Designing a minibinder for a Sphingomonas HxlR family regulator

The target is a DNA-binding HxlR family transcriptional regulator from Sphingomonas.

Target sequence: MSEAAAIDPAISADDPLEPLEGRWVLRILICLNAGAHRFADLRSAIPRVSANILTDRLRTLECAGLVERRYLPAPYASHVYALTEVATSLKTTLDGLASWRASQSKMSIPSRRPGKEQSR

Starting binder sequence: MELEVVELLSLRREADEIYLIDFRADDGVAYAVLYELRREGGRLRIDPIAVFSARGPVSAARERAAERAARRLVRELNR

A model of the two together, with the target as the first chain:
């Protein structure tokens, strides 16, 4: 979807960043970038998100064309949210965010071994 | 609009208080409705979360109809 590319992003309601700005959205996208998820698995992967908020964020992402629902009825009984083909342009960006996030978790440990307390 | 359930396909627990009920409706389409089920004051509280359709995205009206059909079916199964 390229409508935002034709319009100044700083002014337009069609800014392609807007659907990404909600709380929890980047975490949802990072999870889905790793693979399709059931609703309950997404909620588990994102501590503290309520079902109502998660539903709202997923609907926003669906309206933006970044996420879709997929369903196979019984006997497979598969019901998942997945990134759309449009969202593949975000794959490298989401990979980078996930990597950065993982590296920052190590640095959030409040104390260090003696001899490395030079700057904090 | 209303959808009538023709066939129950499955009912299963997805997580604590979260269930999925699959059914075929009288429009020939299979639906799955994800919902929370809680007991409040001796009554069942059924809070729909999402509707999945075998034919892909559904209109808001059809989503509401599937939720209503699921709610009726869940109440019947919990009598």
């Amino acid at each position: 979807m390229s409508e935002a590319a034709a319009i100044d992003p700083a002014i337009s309601a069609d800014d392609p960043l807007e659907p990404l700005e909600g709380r929890w959205v980047l975490r949802i996208l990072i999870c889905l970038n790793a693979g399709a998820h059931r609703f309950a698995d997404l909620r588990s992967a994102i501590p503290r998100v309520s079902a109502n908020i998660l539903t709202d964020r997923l609907r926003t992402l669906e309206c933006a064309g970044l996420v879709e629902r997929r369903y196979l009825p019984a006997p497979y009984a598969s019901h998942v949210y997945a990134l759309t083909e449009v969202a593949t342009s975000l794959k490298t960006t989401l990979d980078g965010l996930a990597s950065w996030r993982a590296s920052q978790s190590k640095m959030s440990i409040p104390s260090r071994r003696p001899g490395k307390e030079q700057s904090r | 609009m209303e959808l009538e359930v023709v066939e129950l396909l499955s009912l299963r627990r997805e997580a604590d208080e979260i269930y999925l009920i699959d059914f075929r409706a009288d429009d020939g389409v299979a639906y799955a409705v994800l919902y929370e089920l809680r007991r409040e004051g001796g009554r069942l509280r059924i809070d729909p979360i999402a509707v999945f359709s075998a034919r892909g995205p559904v209109s808001a009206a059809r989503e509401r109809a599937a939720e209503r059909a699921a709610r009726r079916l869940v109440r019947e199964l919990n009598r």

All structures and binding effects described here come from computation, not measurement.

Step 1. Problem: Is R12F+V51T predicted to bind more strongly than the starting design? Solution: No, predicted binding weakens greatly. In the binder's first strand, R12 hydrogen-bonds to target H79 and the backbone of target A77, which a phenylalanine side chain cannot do. Binder V51, in the fourth strand, bonds through its backbone to target R69, a link threonine could in principle keep. The variant has no reliable placement on the target, so its new contacts are unknown.

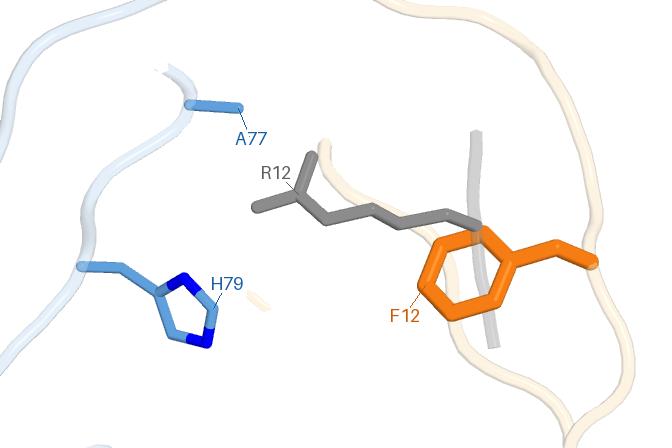
R12F near target A77 and H79, with the variant laid onto the earlier pose, the old side chain gray, the new one orange and target residues blue. Only one of the repeated predictions is pictured each time, with dashes for its possible hydrogen bonds; a bond that most other predictions lack is treated as absent in the text.

Step 2. Problem: Choose one label for the predicted effect of L34T+I49V+F52K: beneficial, detrimental or neutral. Solution: Strongly detrimental. Binder L34 and I49, in the third and fourth strands, rest against target F39, while binder F52 nestles among target R69, Y71, H79 and Y81. No dependable pose emerges for the variant. Shrinking the side chains around F39 and replacing a buried ring with a charge could each cost hydrophobic contact.

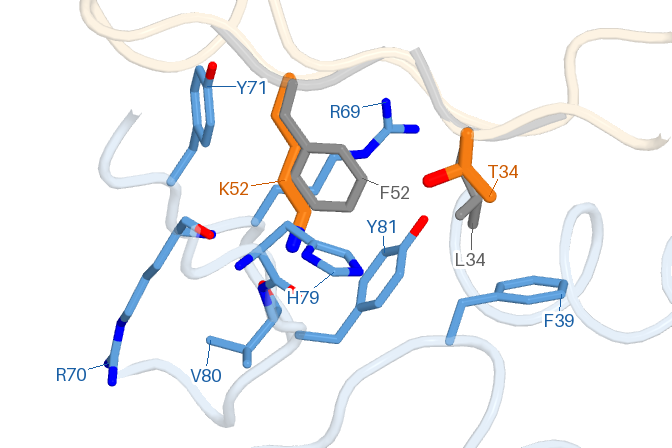
F52K and L34T, laid onto the earlier pose, with target F39, R69, Y71, H79 and Y81.

Step 3. Problem: E14N+A32L is expected to impair recognition of the target. True? Solution: True, and the predicted loss is large. Binder E14, in the first strand, forms a salt bridge with target R38 and both touches and hydrogen-bonds to target H79. Asparagine is shorter and uncharged. Binder A32, in the third strand, lies against target Y71, where leucine may not fit. With the variant's position uncertain, either explanation remains possible.

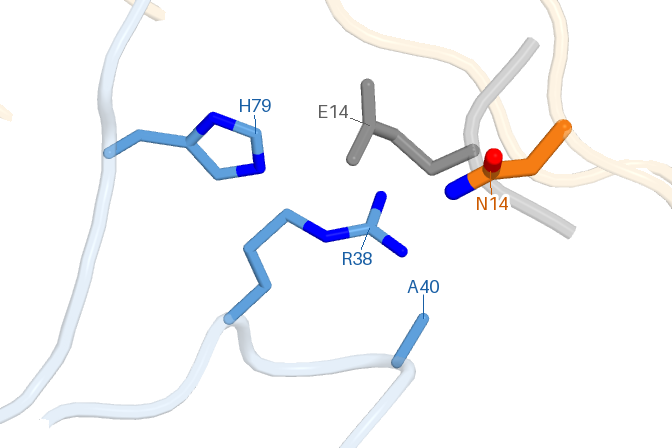
E14N, laid onto the earlier pose, with target R38, A40 and H79.

Step 4. Problem: Could you help me understand how Y31I+E63R affects predicted recognition? Solution: It suffers badly. Binder Y31, in the third strand, makes a backbone hydrogen bond to target Y71, and binder E63, in the helix, pairs with target R59. The variant adopts a different pose in which neither new residue holds a lasting contact. Turning an attraction to R59 into a repulsion is a plausible cause, though Y31I may contribute.

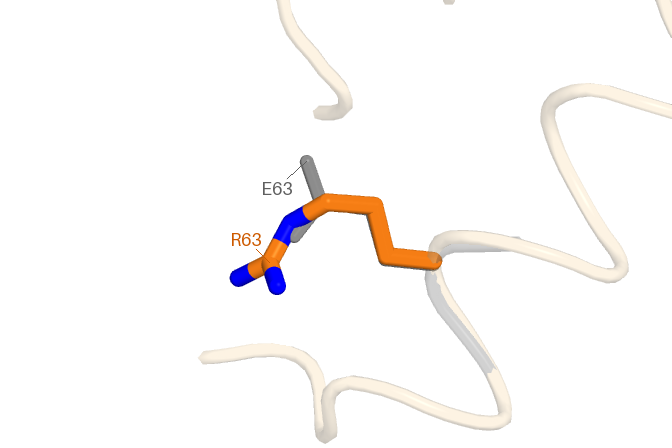
E63R, with the old binder laid onto the new pose and no target residue near enough to draw.

Step 5. Problem: Say whether S53M+A54W hurts or helps computed binding. Solution: It hurts severely. Binder S53, in the fourth strand, only grazes target Y71, while A54, in the following binder loop, fits against target Y71 and P73. The enlarged side chains yield no trustworthy complex. Tryptophan may be too bulky for a spot that a methyl group already fills.

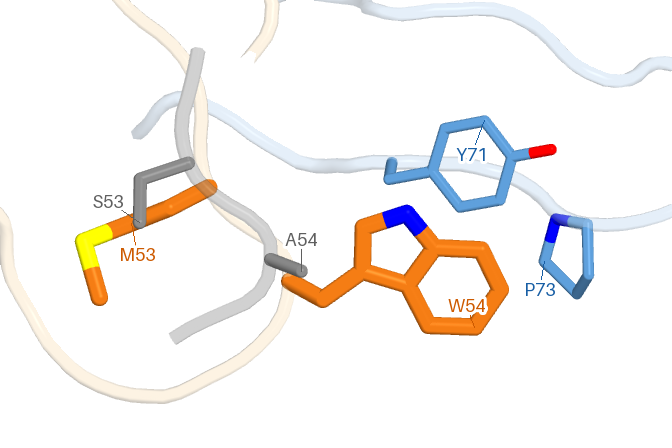
A54W and S53M beside target Y71 and P73.

Step 6. Problem: Does A32W+E63Q make this a weaker binder in the prediction? Solution: Yes, much weaker. The substitutions put a large ring where binder A32 meets target Y71 and remove the charge that binder E63 offers target R59. The variant cannot be placed reliably. Crowding and a lost salt bridge would fit steps 3 and 4, but neither is tested alone.

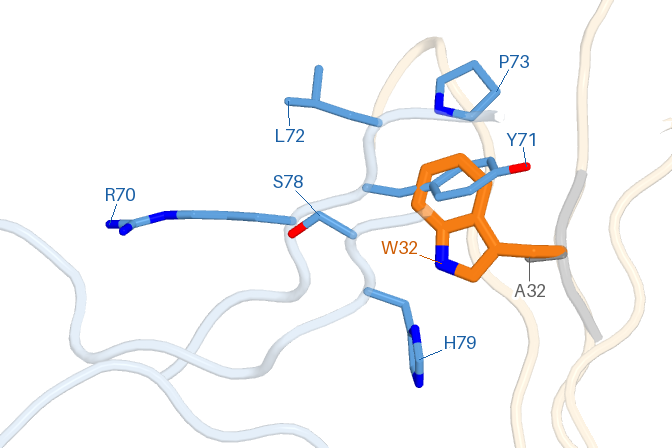
A32W, laid onto the earlier pose, with target R70, Y71, P73 and H79.

Step 7. Problem: Is A30L+F52S+A54L expected to bind more strongly than the running best, still the starting design? Solution: No, predicted binding falls steeply. Binder A30, in the third strand, touches target P73, and binder A54 touches both P73 and Y71. Both grow, while F52S removes the ring lying among target R69, Y71, H79 and Y81. No convincing pose remains. An emptied pocket or a crowded loop could be responsible.

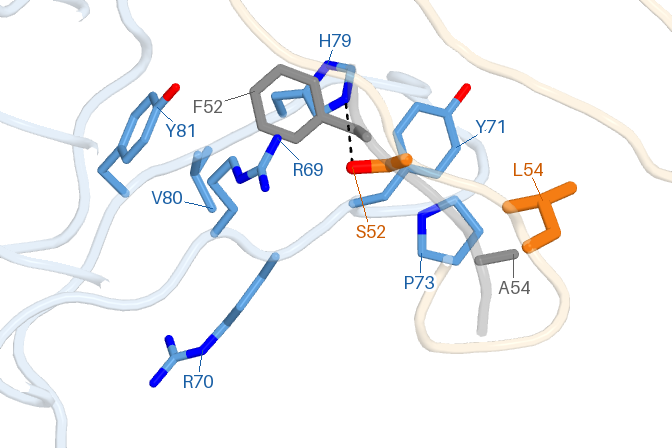
F52S and A54L with target R69, Y71, P73, H79 and Y81.

Step 8. Problem: Is R12Y+F52W predicted to be beneficial, detrimental or neutral? Solution: Highly detrimental. Tyrosine is unlikely to reproduce the bonds from binder R12 to target A77 and H79. Tryptophan keeps binder position 52 aromatic, but may overfill the space beside target Y71 and Y81. The variant's placement is too uncertain to tell these effects apart.

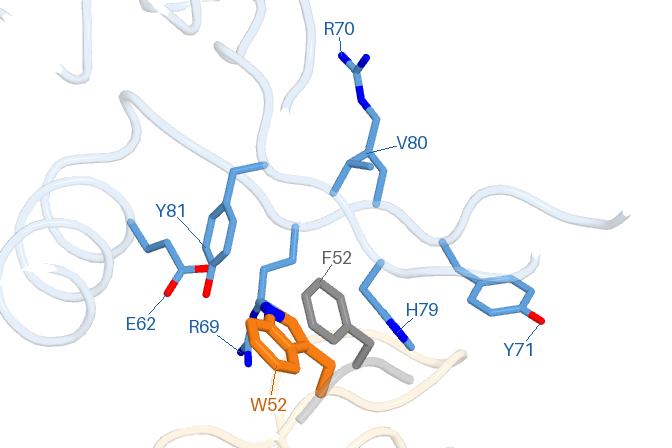
F52W among target R69, Y71, H79, V80 and Y81.

Step 9. Problem: I18E+A61R+N78H would impair modelled recognition. True? Solution: Not true; predicted recognition improves. Binder I18, in the second strand, only brushes target R43. E18 forms a salt bridge with that arginine and also leans on target F39, apparently using both its charged tip and its methylene stem. Binder helix positions 61 and 78 have no persistent target contact before or after. I18E is therefore the likeliest contributor, though it is not isolated. All three substitutions carry forward into the running best.

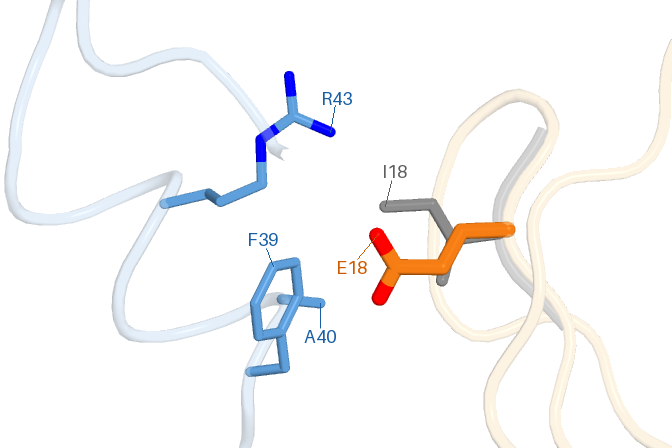
I18E beside target F39, A40 and R43.

Step 10. Problem: How does E18V+R64N affect predicted recognition of the target? Solution: It deteriorates sharply. Binder V18 loses the salt bridge to target R43, keeping just a glancing touch, and no longer meets target F39. In the binder helix, R64 sits near the like charge of target R59, whereas N64 makes no stable contact. Relieving that repulsion might be expected to help, so losing the glutamate seems the more likely cause.

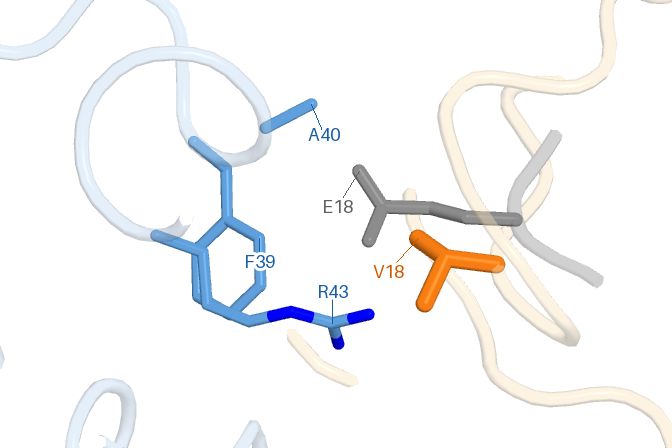
E18V with target F39, A40 and R43.

Step 11. Problem: Does L20A+A50F+F52E help or hurt modelled binding? Solution: It hurts greatly. Binder L20, in the second strand, covers target H79, which alanine would struggle to reach. Binder A50, in the fourth strand, just skims target R69 and Y81. Adding a ring there while replacing its neighbour F52 with an acid reshapes the contact with the target's strands. No credible pose results, although target R69 offers a nearby positive charge.

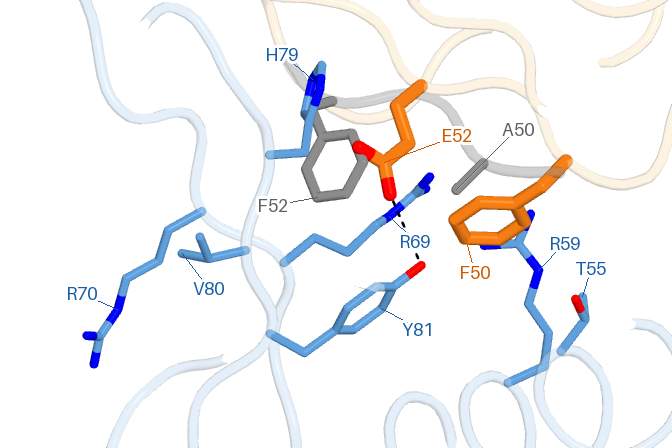
F52E and A50F with target R59, R69, H79 and Y81.

Step 12. Problem: Is A30L+E36A predicted to make the binder weaker? Solution: Yes, weaker. Binder L30 keeps the contact that alanine makes with target P73. In the same binder strand, E36 forms a salt bridge with target R43, while A36 has no lasting contact. The lost charge pair is the more evident explanation, so the running best remains the design from step 9.

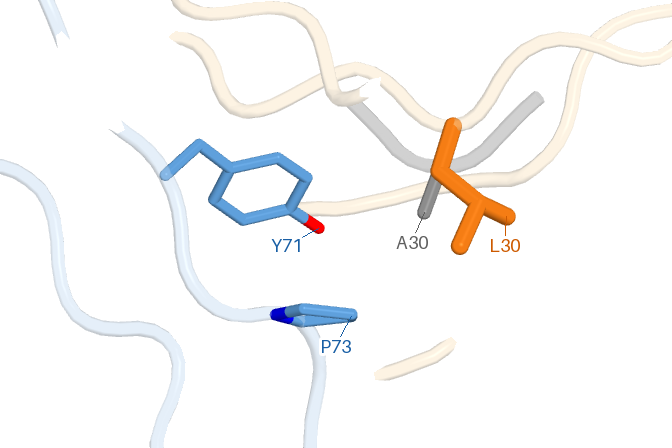
A30L near target Y71 and P73.

Step 13. Problem: Does E18D+L34Y give stronger computed binding than the running best? Solution: No, it weakens by a wide margin. Binder D18 keeps the salt bridge to target R43, but the shorter acid loses contact with target F39. Binder Y34 meets F39, as leucine does, and also reaches target A40. The contacts do not fully explain so large a drop; glutamate's extra length may matter, or tyrosine may fit awkwardly.

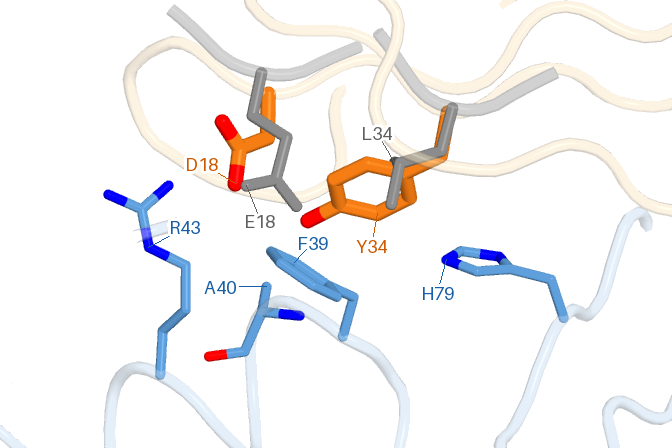
L34Y and E18D with target F39, A40, R43 and H79.

Step 14. Problem: Which label suits the predicted effect of I49F+A60P: beneficial, detrimental or neutral? Solution: Beneficial. Binder F49 keeps isoleucine's contact with target F39, now ring against ring, and gains a backbone hydrogen bond to target R59. Binder position 60, in the helix, has no sustained target contact as alanine or proline. Better aromatic packing is plausible, but proline could also adjust the nearby backbone, so neither earns sole credit. Both join the running best.

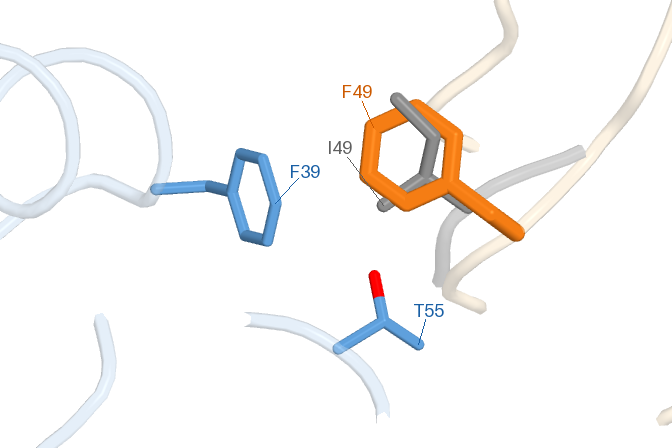
I49F beside target F39 and T55.

Step 15. Problem: A50F+F52S is predicted to impair recognition. True? Solution: True, severely. Binder F52 now lies against target V80 as well as R69, Y71, H79 and Y81, while binder A50 lightly touches target R59, R69 and Y81. The variant finds no reliable pose. As in step 11, a ring at position 50 apparently cannot stand in for one at 52, and may itself clash.

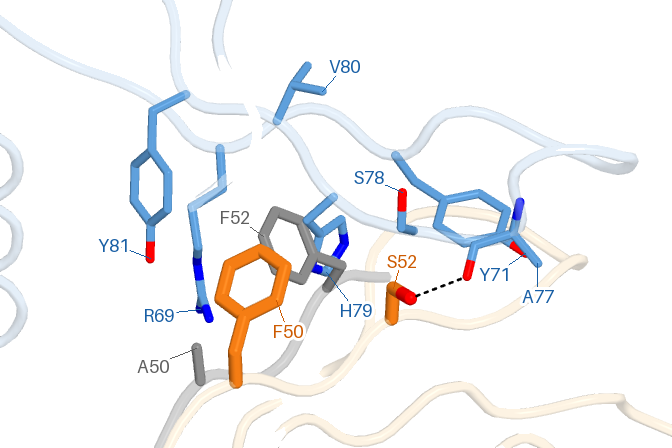
F52S and A50F with target R69, Y71, H79, V80 and Y81.

Step 16. Problem: What does D22E+A30L do to predicted recognition? Solution: It improves. Binder E22, in the second strand, hydrogen-bonds to target Y71 and rests against it, just as aspartate does. Binder L30 retains the contact with target P73, and binder A54 regains its own. The longer side chains may fit this edge more snugly, though the contacts change little. This also suggests that A30L is not the main trouble in steps 7 and 12. Both substitutions are kept.

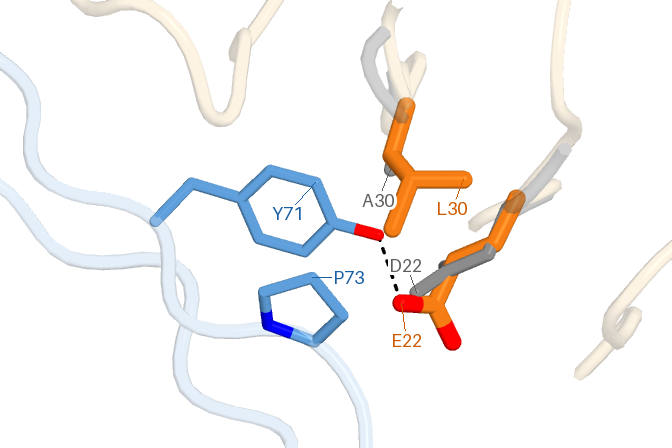
D22E and A30L beside target Y71 and P73.

The overall best is the design from step 16, carrying I18E+D22E+A30L+I49F+A60P+A61R+N78H. Its modelled interface is confident, and it is predicted to bind far better than the start.

Final binder sequence: MELEVVELLSLRREADEEYLIEFRADDGVLYAVLYELRREGGRLRIDPFAVFSARGPVSPRRERAAERAARRLVRELHR

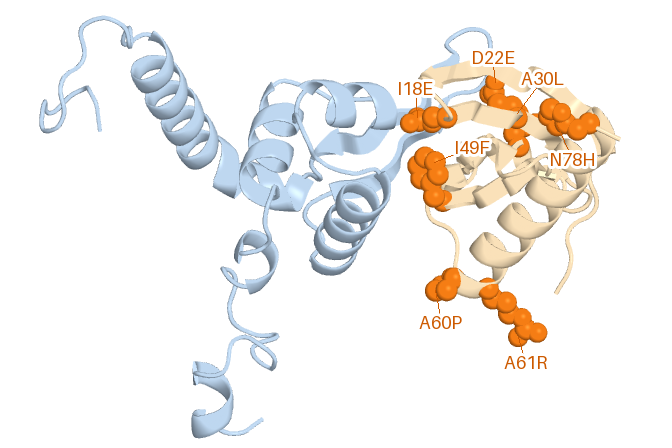
The whole final complex, with the target pale blue, the binder pale orange and side chains that differ from the start as orange spheres.

What does this target want from a binder? The predictions favor phenylalanine at binder position 52, set among target R69, Y71, H79, V80 and Y81, beside a backbone hydrogen bond from binder V51 to R69. They favor hydrophobic cover from binder L34 and F49 on target F39, binder L20 on target H79, and binder L30 on target P73. Binder positions 32 and 54, close against target Y71, appear to need small side chains.

Around this core, the predictions favor acids: binder E14 for target R38 and H79, binder E22 for target Y71, and binder E63 for target R59 and R69. Glutamate is also favored at binder positions 18 and 36, although their earlier salt bridges to target R43 are not evident in the final model, where E18 rests on target A40.

The predictions argue against replacing binder F52, adding bulk at 32, 50 or 54, putting rings at 12, shortening E18, or removing the negative charge at 14, 36 or 63. Because every step combines substitutions, these preferences for individual positions remain inferences.